# Nanobody design review: DUF551 domain-containing protein

The target is a DUF551 domain-containing protein from Bacillales.

Target sequence: MERLTDEVQTGVFATLKNHKSESGEFSKYEAFYNYSFAVTRLKQFEDAVAPHPIDEWHEDIGDVLWWLFPIQEPPYCGSPLDSNWPNFHTHWTPLIIPGEPDFQNSKEV

Starting nanobody, numbered sequentially rather than by an antibody scheme: QVQLVESGGGLVQAGGSLRLSCAASGSIFKDNPSGWYRQAPGKQRELVAAINRGDELRYADSVKGRFTLSRDNAKNTVYLQMNSLKPEDTAVYYCNVWVKRRYWGQGTQVTVSS

Here is the predicted structure of the unmutated complex.
Amino acid sequence: MERLTDEVQTGVFATLKNHKSESGEFSKYEAFYNYSFAVTRLKQFEDAVAPHPIDEWHEDIGDVLWWLFPIQEPPYCGSPLDSNWPNFHTHWTPLIIPGEPDFQNSKEV
Amino acid sequence: QVQLVESGGGLVQAGGSLRLSCAASGSIFKDNPSGWYRQAPGKQRELVAAINRGDELRYADSVKGRFTLSRDNAKNTVYLQMNSLKPEDTAVYYCNVWVKRRYWGQGTQVTVSS
Repeated sequence: MERLTDEVQTGVFATLKNHKSESGEFSKYEAFYNYSFAVTRLKQFEDAVAPHPIDEWHEDIGDVLWWLFPIQEPPYCGSPLDSNWPNFHTHWTPLIIPGEPDFQNSKEV
Repeated sequence: QVQLVESGGGLVQAGGSLRLSCAASGSIFKDNPSGWYRQAPGKQRELVAAINRGDELRYADSVKGRFTLSRDNAKNTVYLQMNSLKPEDTAVYYCNVWVKRRYWGQGTQVTVSS
């Protein structure tokens, strides 16, 4: 998932990447757009951590993170079809793949 | 599509033995993870014994040393040998298999009297 936020020099709050207000002011329409975009991204994060029951999993979903509640150990990454499946997990969450590390600046914006 | 039929349940005295069978409608237990779960009234369904695709057996701590999971691929059947039964083992026992998703049998009642 692409990072949406940047730091400001004061370090008190963040701003949207590539959208900086020199005065800290936005128009009503800019503020609404920024709010809607941020909330949409927040919902994506919330959905990615929502646990699903084990019986909802099927082969077409592929590898996921498997959890035993209450959480006292790291998740198992894989599926019930693995040869080493531990067989005690109860829920799963989607496997979130990180973006590639930025060793160079992005090309063009 | 996948049909599983459990049998072999019944009433038994504590310390006794039962052998549960789970017959499949096809050759599905070879190379497919399977096992047994149980559910007592008012409790959540819990793992009893399982075999993964790598043929590794797993048992719930409460049944280790007393229960044995086995598989007969020629008969399309998995078994649960239950020895040294306790009243706490009273439950409906369900077999399951993972083909593309998990399929359950209808269950067989095991009742252990004191």

All structures and outcomes here are computed predictions, and none has been measured in an experiment.

## 1. N52->R and G54->L

Note on N52->R with G54->L: predicted binding goes down from the starting design. Both binder residues lie in CDR2, against a target loop. N52 hydrogen-bonds to the backbone of target S83 and W85, while G54 pairs its own backbone with target S83. The variant cannot be placed reliably, so its contacts are unknown. Two bulky side chains may obstruct this close approach, but their effects cannot be separated.

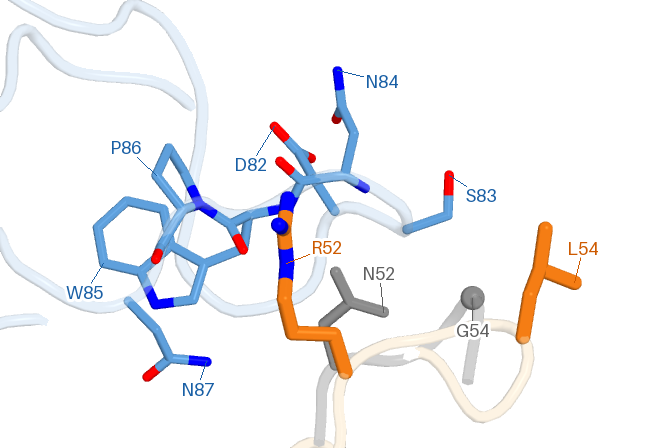
N52->R and G54->L, overlaid on the earlier pose near target S83 and W85, with old side chains gray, new ones orange and target residues blue. Dashes in these pictures mark polar contacts in a single prediction; some don't hold up in repeat predictions, and the text doesn't count them.

## 2. P33->I and E56->V

In silico, affinity with P33->I and E56->V falls far below that of the starting design, which remains the current lead. Binder P33, in CDR1, rests against target L81, whereas binder E56, in CDR2, only grazes target N84. No trustworthy arrangement of the new complex emerges, so contacts cannot explain the loss or assign it to either mutation.

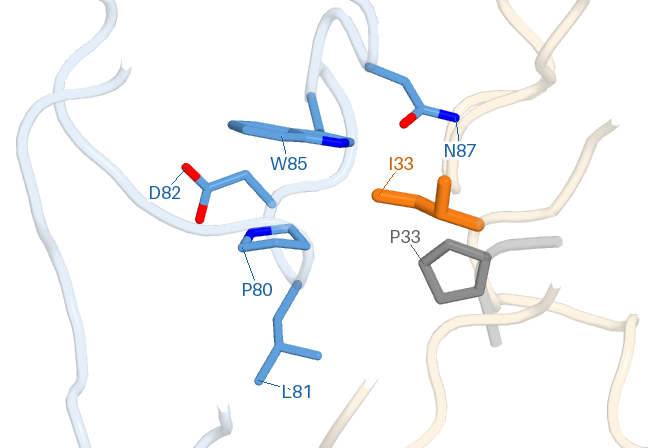
P33->I beside target P80, L81, W85 and N87.

## 3. P33->S and R102->I

P33->S with R102->I probably improves binding, according to the prediction, and this variant becomes the current lead. Binder S33 gives up the proline's contact with target L81 and only brushes target P80, W85 and N87. In CDR3, R102 lies against target I54 and forms a salt bridge with target D55, both helical residues. I102 loses the bridge but packs against both.

Binder framework residue R45 now bridges to target D55, and binder N52 and R53 gain packing against target W85 and S83, respectively. A branched hydrocarbon may suit the surface around target I54 while another arginine supplies the charge, although either mutation could account for the gain.

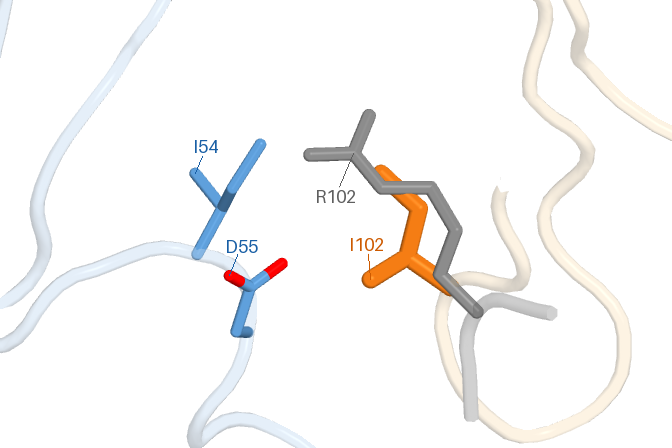
R102->I beside target I54 and D55.

## 4. I102->K

Note on I102->K: predicted binding drops sharply, so I102 stays. The isoleucine sits against target I54 and D55, while the lysine variant has no dependable docked position. A positive charge might look attractive beside an aspartate, but the result suggests that nonpolar packing is more valuable at this CDR3 position.

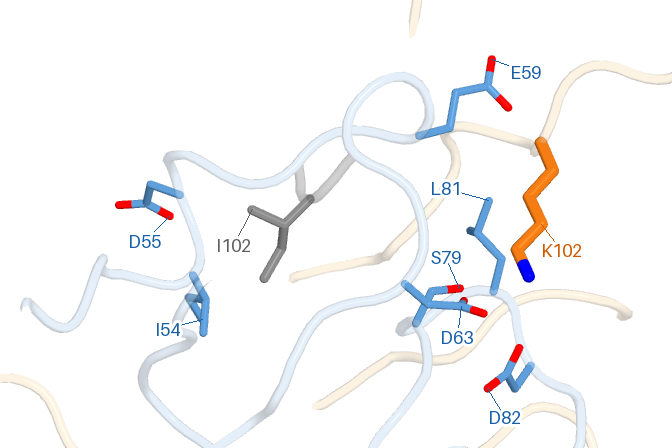
I102->K, superimposed on the earlier pose, with target residues including I54, D55 and E59.

## 5. R101->K

The computed affinity of the R101->K variant is on par with the current lead, which keeps R101. Either side chain at this CDR3 position lies against target loop residue H58. Both are long and positively charged, so the contact apparently does not need arginine's particular head group.

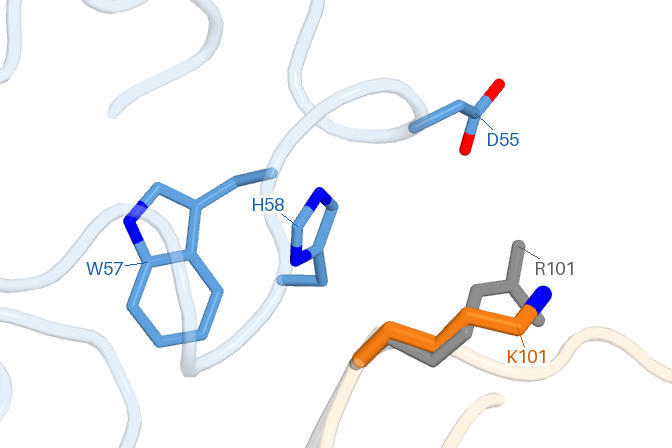
R101->K near target D55, W57 and H58.

## 6. R58->H

R58->H is predicted to improve binding and is carried forward. This binder CDR2 position contacts target F88 both before and after the mutation. The compact histidine ring may fit against phenylalanine better than a long, flexible arginine does.

Contacts also shift elsewhere. Binder S33 gains packing against target N87, the backbone of binder S34 hydrogen-bonds to that same residue, and binder Y37 reaches target I54. In exchange, binder N52 and I102 lose packing against target W85 and D55, respectively, and binder G54 loses its backbone bond to target S83. The benefit may therefore come partly from a resettling of the whole interface.

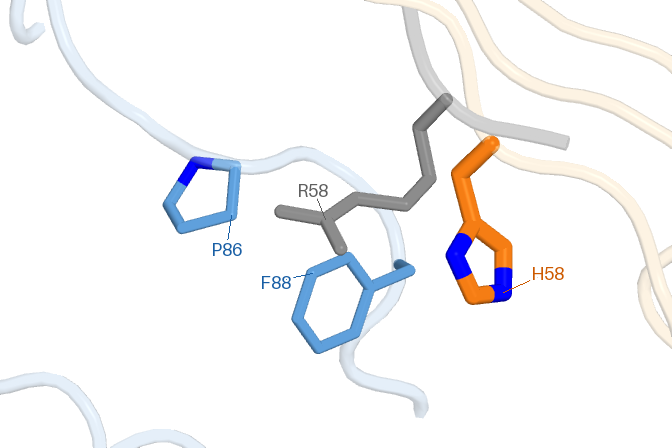
Binder R58->H next to target P86 and F88.

## 7. S34->E

Note on S34->E: modelled binding stays put, and the current lead retains S34. This CDR1 residue hydrogen-bonds to target N87 through its backbone, which glutamate does too. That plausibly explains why such a different side chain is tolerated. An added contact between binder F29 and target L81 brings no evident benefit.

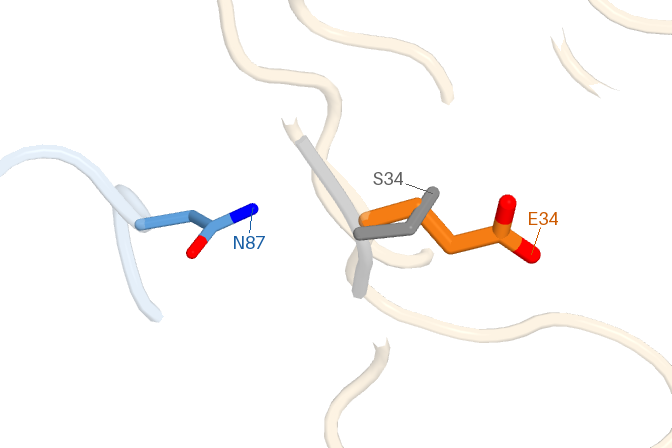
S34->E alongside target N87.

## 8. I51->T and K100->T

In silico, the variant with I51->T and K100->T improves in affinity over the current lead and replaces it. Binder position 51, in CDR2, keeps its backbone hydrogen bond to target N87. In CDR3, T100 preserves both the packing and the backbone pairing with target E59, but loses the salt bridge that lysine makes there.

Binder S33 shifts its packing from target N87 to W85, binder R53 settles against target L81, and binder G54 regains its bond to target S83. Better seating on this target loop may outweigh the lost charge pair, though neither threonine is tested alone.

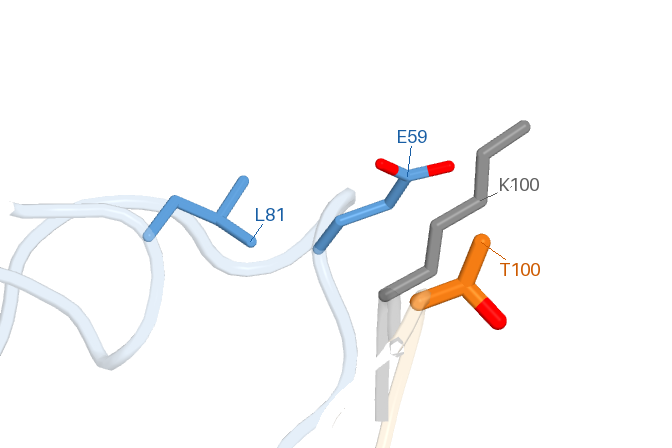
K100->T with target E59 and L81.

## 9. R53->D and T100->K

R53->D with T100->K is expected to impair binding, and neither is kept. Binder R53, in CDR2, lies along target L81 and S83 and hydrogen-bonds to the L81 backbone. The shorter aspartate still touches target S83, but leaves L81 and bonds to the backbone of target N84. Binder G54 loses its bond to target S83, and binder W98 loses contact with target W66.

Binder K100 restores the salt bridge to target E59, which is not enough to rescue the pair. Placing an aspartate near target D82 may also carry an electrostatic cost.

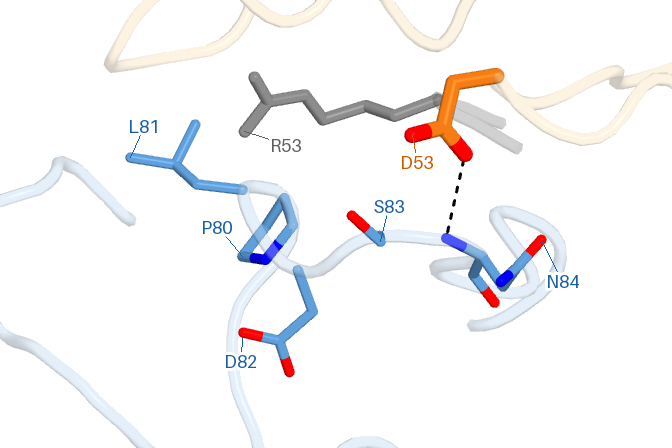
R53->D beside the target loop from P80 to N84.

## 10. S33->F and N52->V

Note on S33->F with N52->V: predicted binding goes down steeply, leaving the current lead unchanged. Binder F33 contacts target W85, as serine does. Valine has no polar side-chain group to replace the hydrogen bond from binder N52 to the target W85 backbone, and it rests against target P86 instead.

Binder R53 moves from target L81 toward N84 and W85, and binder G54 loses its bond to target S83. CDR2 appears to shift along the target loop, and either mutation could be responsible.

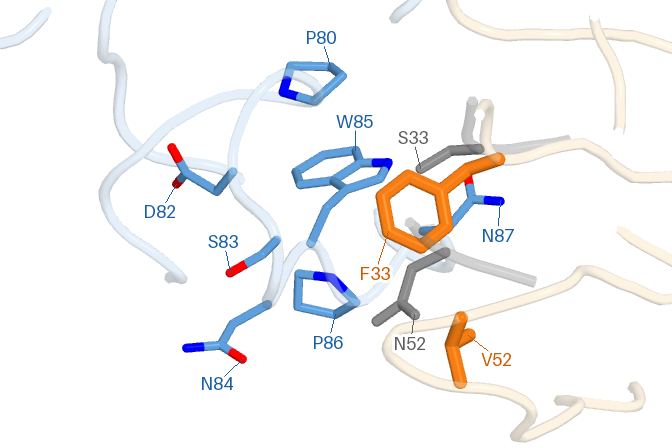
N52->V and S33->F among target residues including S83, W85 and P86.

## 11. N52->E

The modelled affinity of the N52->E variant declines greatly relative to the current lead, so N52 stays. Glutamate touches target P86 and forfeits the hydrogen bond to the target W85 backbone. Also lost are binder R53's packing against target L81, binder G54's bond to target S83 and binder R101's bond to the target D55 backbone.

This single mutation shows that position 52 matters in its own right. A likely reason is that asparagine offers a hydrogen-bond donor at a suitable distance, whereas glutamate is longer and has no side-chain donor.

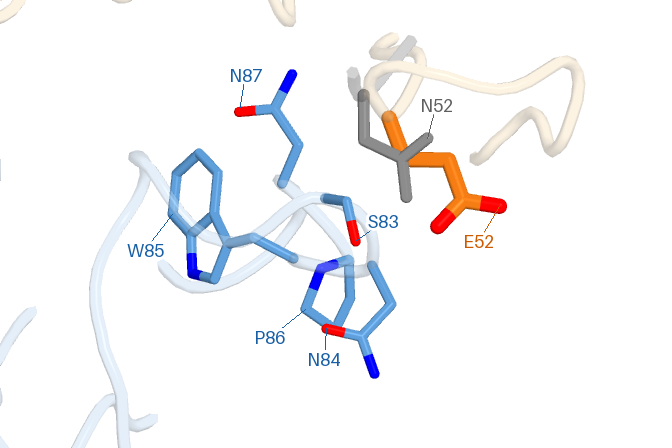
N52->E near target S83, W85 and P86.

## 12. S33->P and I102->R

S33->P with I102->R probably impairs binding severely, going by the prediction, and is not adopted. Both mutations restore starting residues. Binder P33 contacts target P80 as well as W85, while binder R102 keeps contact with target I54 and recovers its salt bridge to target D55.

However, binder R45 loses its own bridge to target D55, and binder Y37 and W98 lose target I54 and W66, respectively. The restored bridge thus seems only to replace an existing one, while packing suffers. This supports S33 and I102 as a pair without separating their contributions.

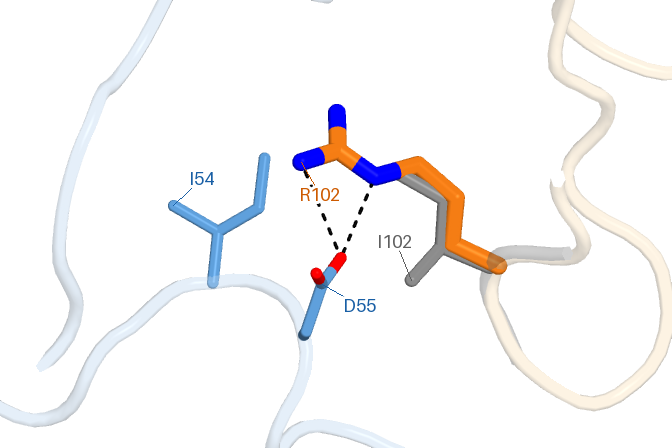
I102->R next to target I54 and D55.

## 13. A50->L and N52->Q

Note on A50->L with N52->Q: computed binding falls a long way, and both are dropped. In CDR2, L50 keeps alanine's contact with target N87 and adds target F88, but binder framework residue L47 loses its contact with that phenylalanine. Binder Q52 bonds to the backbone of target P86 instead of W85. Binder R53 no longer packs against target L81, and binder G54 loses its bond to target S83.

Glutamine's extra carbon may carry the amide too far along the loop, though crowding by leucine could also contribute.

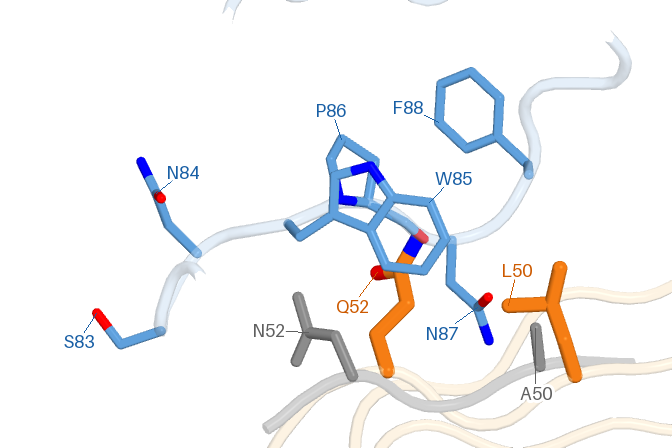
N52->Q and A50->L along the target loop from S83 to F88.

## 14. N52->Y and T100->F

In silico, affinity with N52->Y and T100->F is far below that of the current lead, which stands. Binder N52 and T100 bond to the backbones of target W85 and E59, respectively. The variant's placement is too uncertain to say what replaces these contacts. Large rings may be hard to fit where the chains approach so closely, but the result says little about F100 alone.

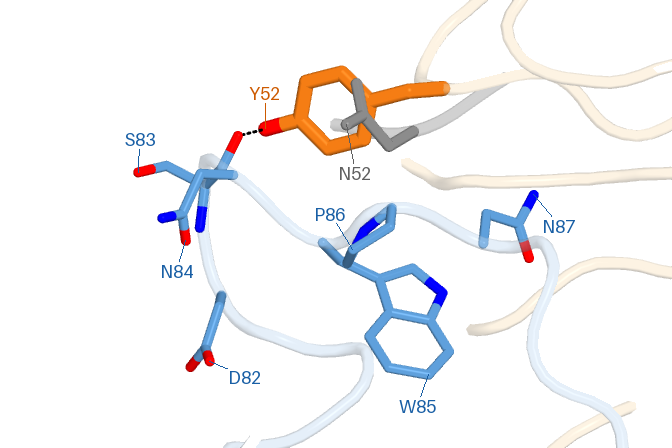
N52->Y, laid over the earlier pose beside target D82 through N87.

## 15. I102->V

I102->V is predicted to make no real difference to binding, and I102 is retained. Valine stays against target D55 but no longer reaches target I54. That particular contact therefore seems dispensable. Taken with the lysine and arginine variants, this suggests that a compact, branched, nonpolar side chain matters more than its exact reach.

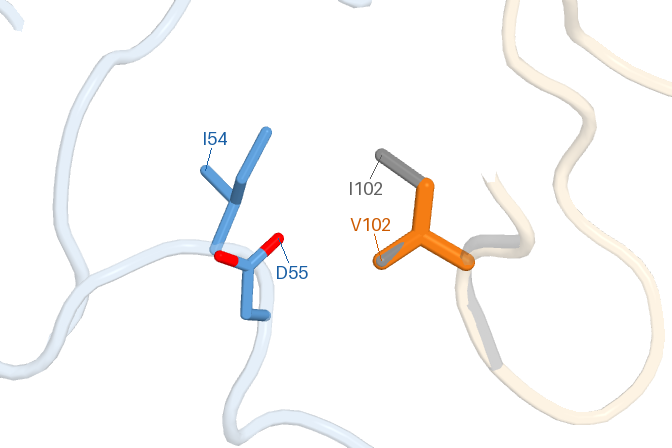
I102->V with target I54 and D55.

## 16. S33->Y and T100->S

Note on S33->Y with T100->S: expected binding goes down, and neither is carried forward. Binder S100 preserves threonine's contacts with target E59. Binder Y33 still touches target W85 and adds hydrogen bonds to the backbone of target D82 and S83.

Meanwhile, binder N52 loses its bond to target W85, and binder R53 leaves target L81 for N84 and W85. The same R53 shift occurs in the F33 variant, suggesting that a ring at position 33 displaces CDR2, although neither variant isolates it.

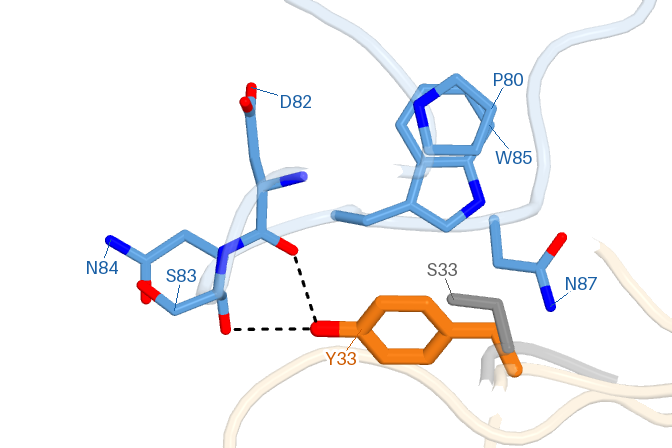
S33->Y near target D82, S83 and W85.

## 17. N52->D

The computed affinity of the N52->D variant declines steeply relative to the current lead, which keeps N52. Aspartate loses the bond to the target W85 backbone and lies against target P86. Binder S33 slips from target W85 to N87, binder R53 loses packing against target L81, and binder G54 loses its bond to target S83.

Aspartate is nearly the same size as asparagine, so bulk is an unlikely cause. The missing amide donor, the added negative charge near an acidic loop, or both are more plausible.

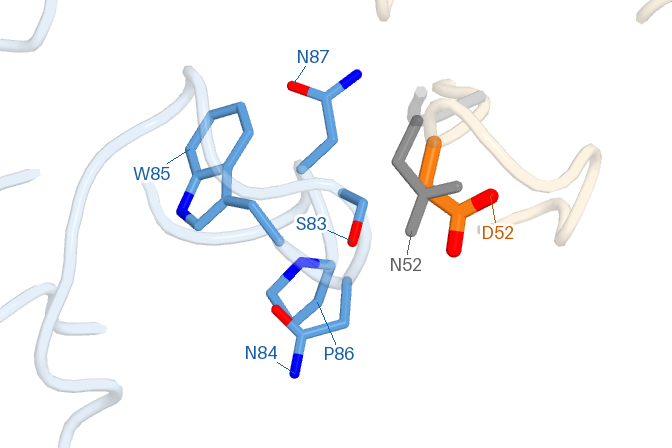
N52->D beside target S83, W85 and P86.

## The final design

The best design is variant 8, which carries P33->S, I51->T, R58->H, K100->T and R102->I. Its predicted binding is far better than that of the starting nanobody, and its interface is modelled with moderate confidence.

Final sequence: QVQLVESGGGLVQAGGSLRLSCAASGSIFKDNSSGWYRQAPGKQRELVAATNRGDELHYADSVKGRFTLSRDNAKNTVYLQMNSLKPEDTAVYYCNVWVTRIYWGQGTQVTVSS

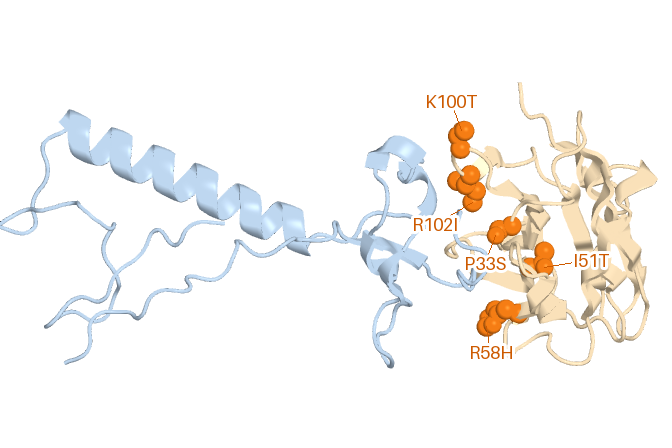
The final complex, with the target pale blue, the binder pale orange and side chains that differ from the start as orange spheres.

## What the predictions favor

Along the target loop from P80 to F88, the predictions favor close backbone hydrogen bonding. The clearest preference is for binder N52, whose short, neutral amide bonds to target W85. Every variant that replaces it fares worse, although only aspartate and glutamate are tested alone. The best design surrounds it with small residues at binder positions 33, 50 and 54, threonine at 51, and a long R53 reaching target L81, all choices supported only by paired mutations. At binder position 58, histidine is favored over arginine against target F88.

Around target I54 and D55, the predictions favor isoleucine or valine at binder position 102, with binder R45 supplying the salt bridge. Binder T100 holds target E59 through packing and a backbone bond, without needing a charge. Binder W98 spans both regions, contacting target I54, W57, W66, P80, W85 and N87, while binder Y37 and W104 also cover target I54. These aromatics and R45 are never mutated, so the case for keeping them rests on contacts alone. Glutamate at binder position 34 and lysine at 101 are tolerated.

The predictions argue against replacing binder N52, placing a positive charge at 102 and, less certainly, adding bulk at 33. They give little reason to pursue an extra salt bridge or hydrogen bond if it costs the existing fit against the target loop.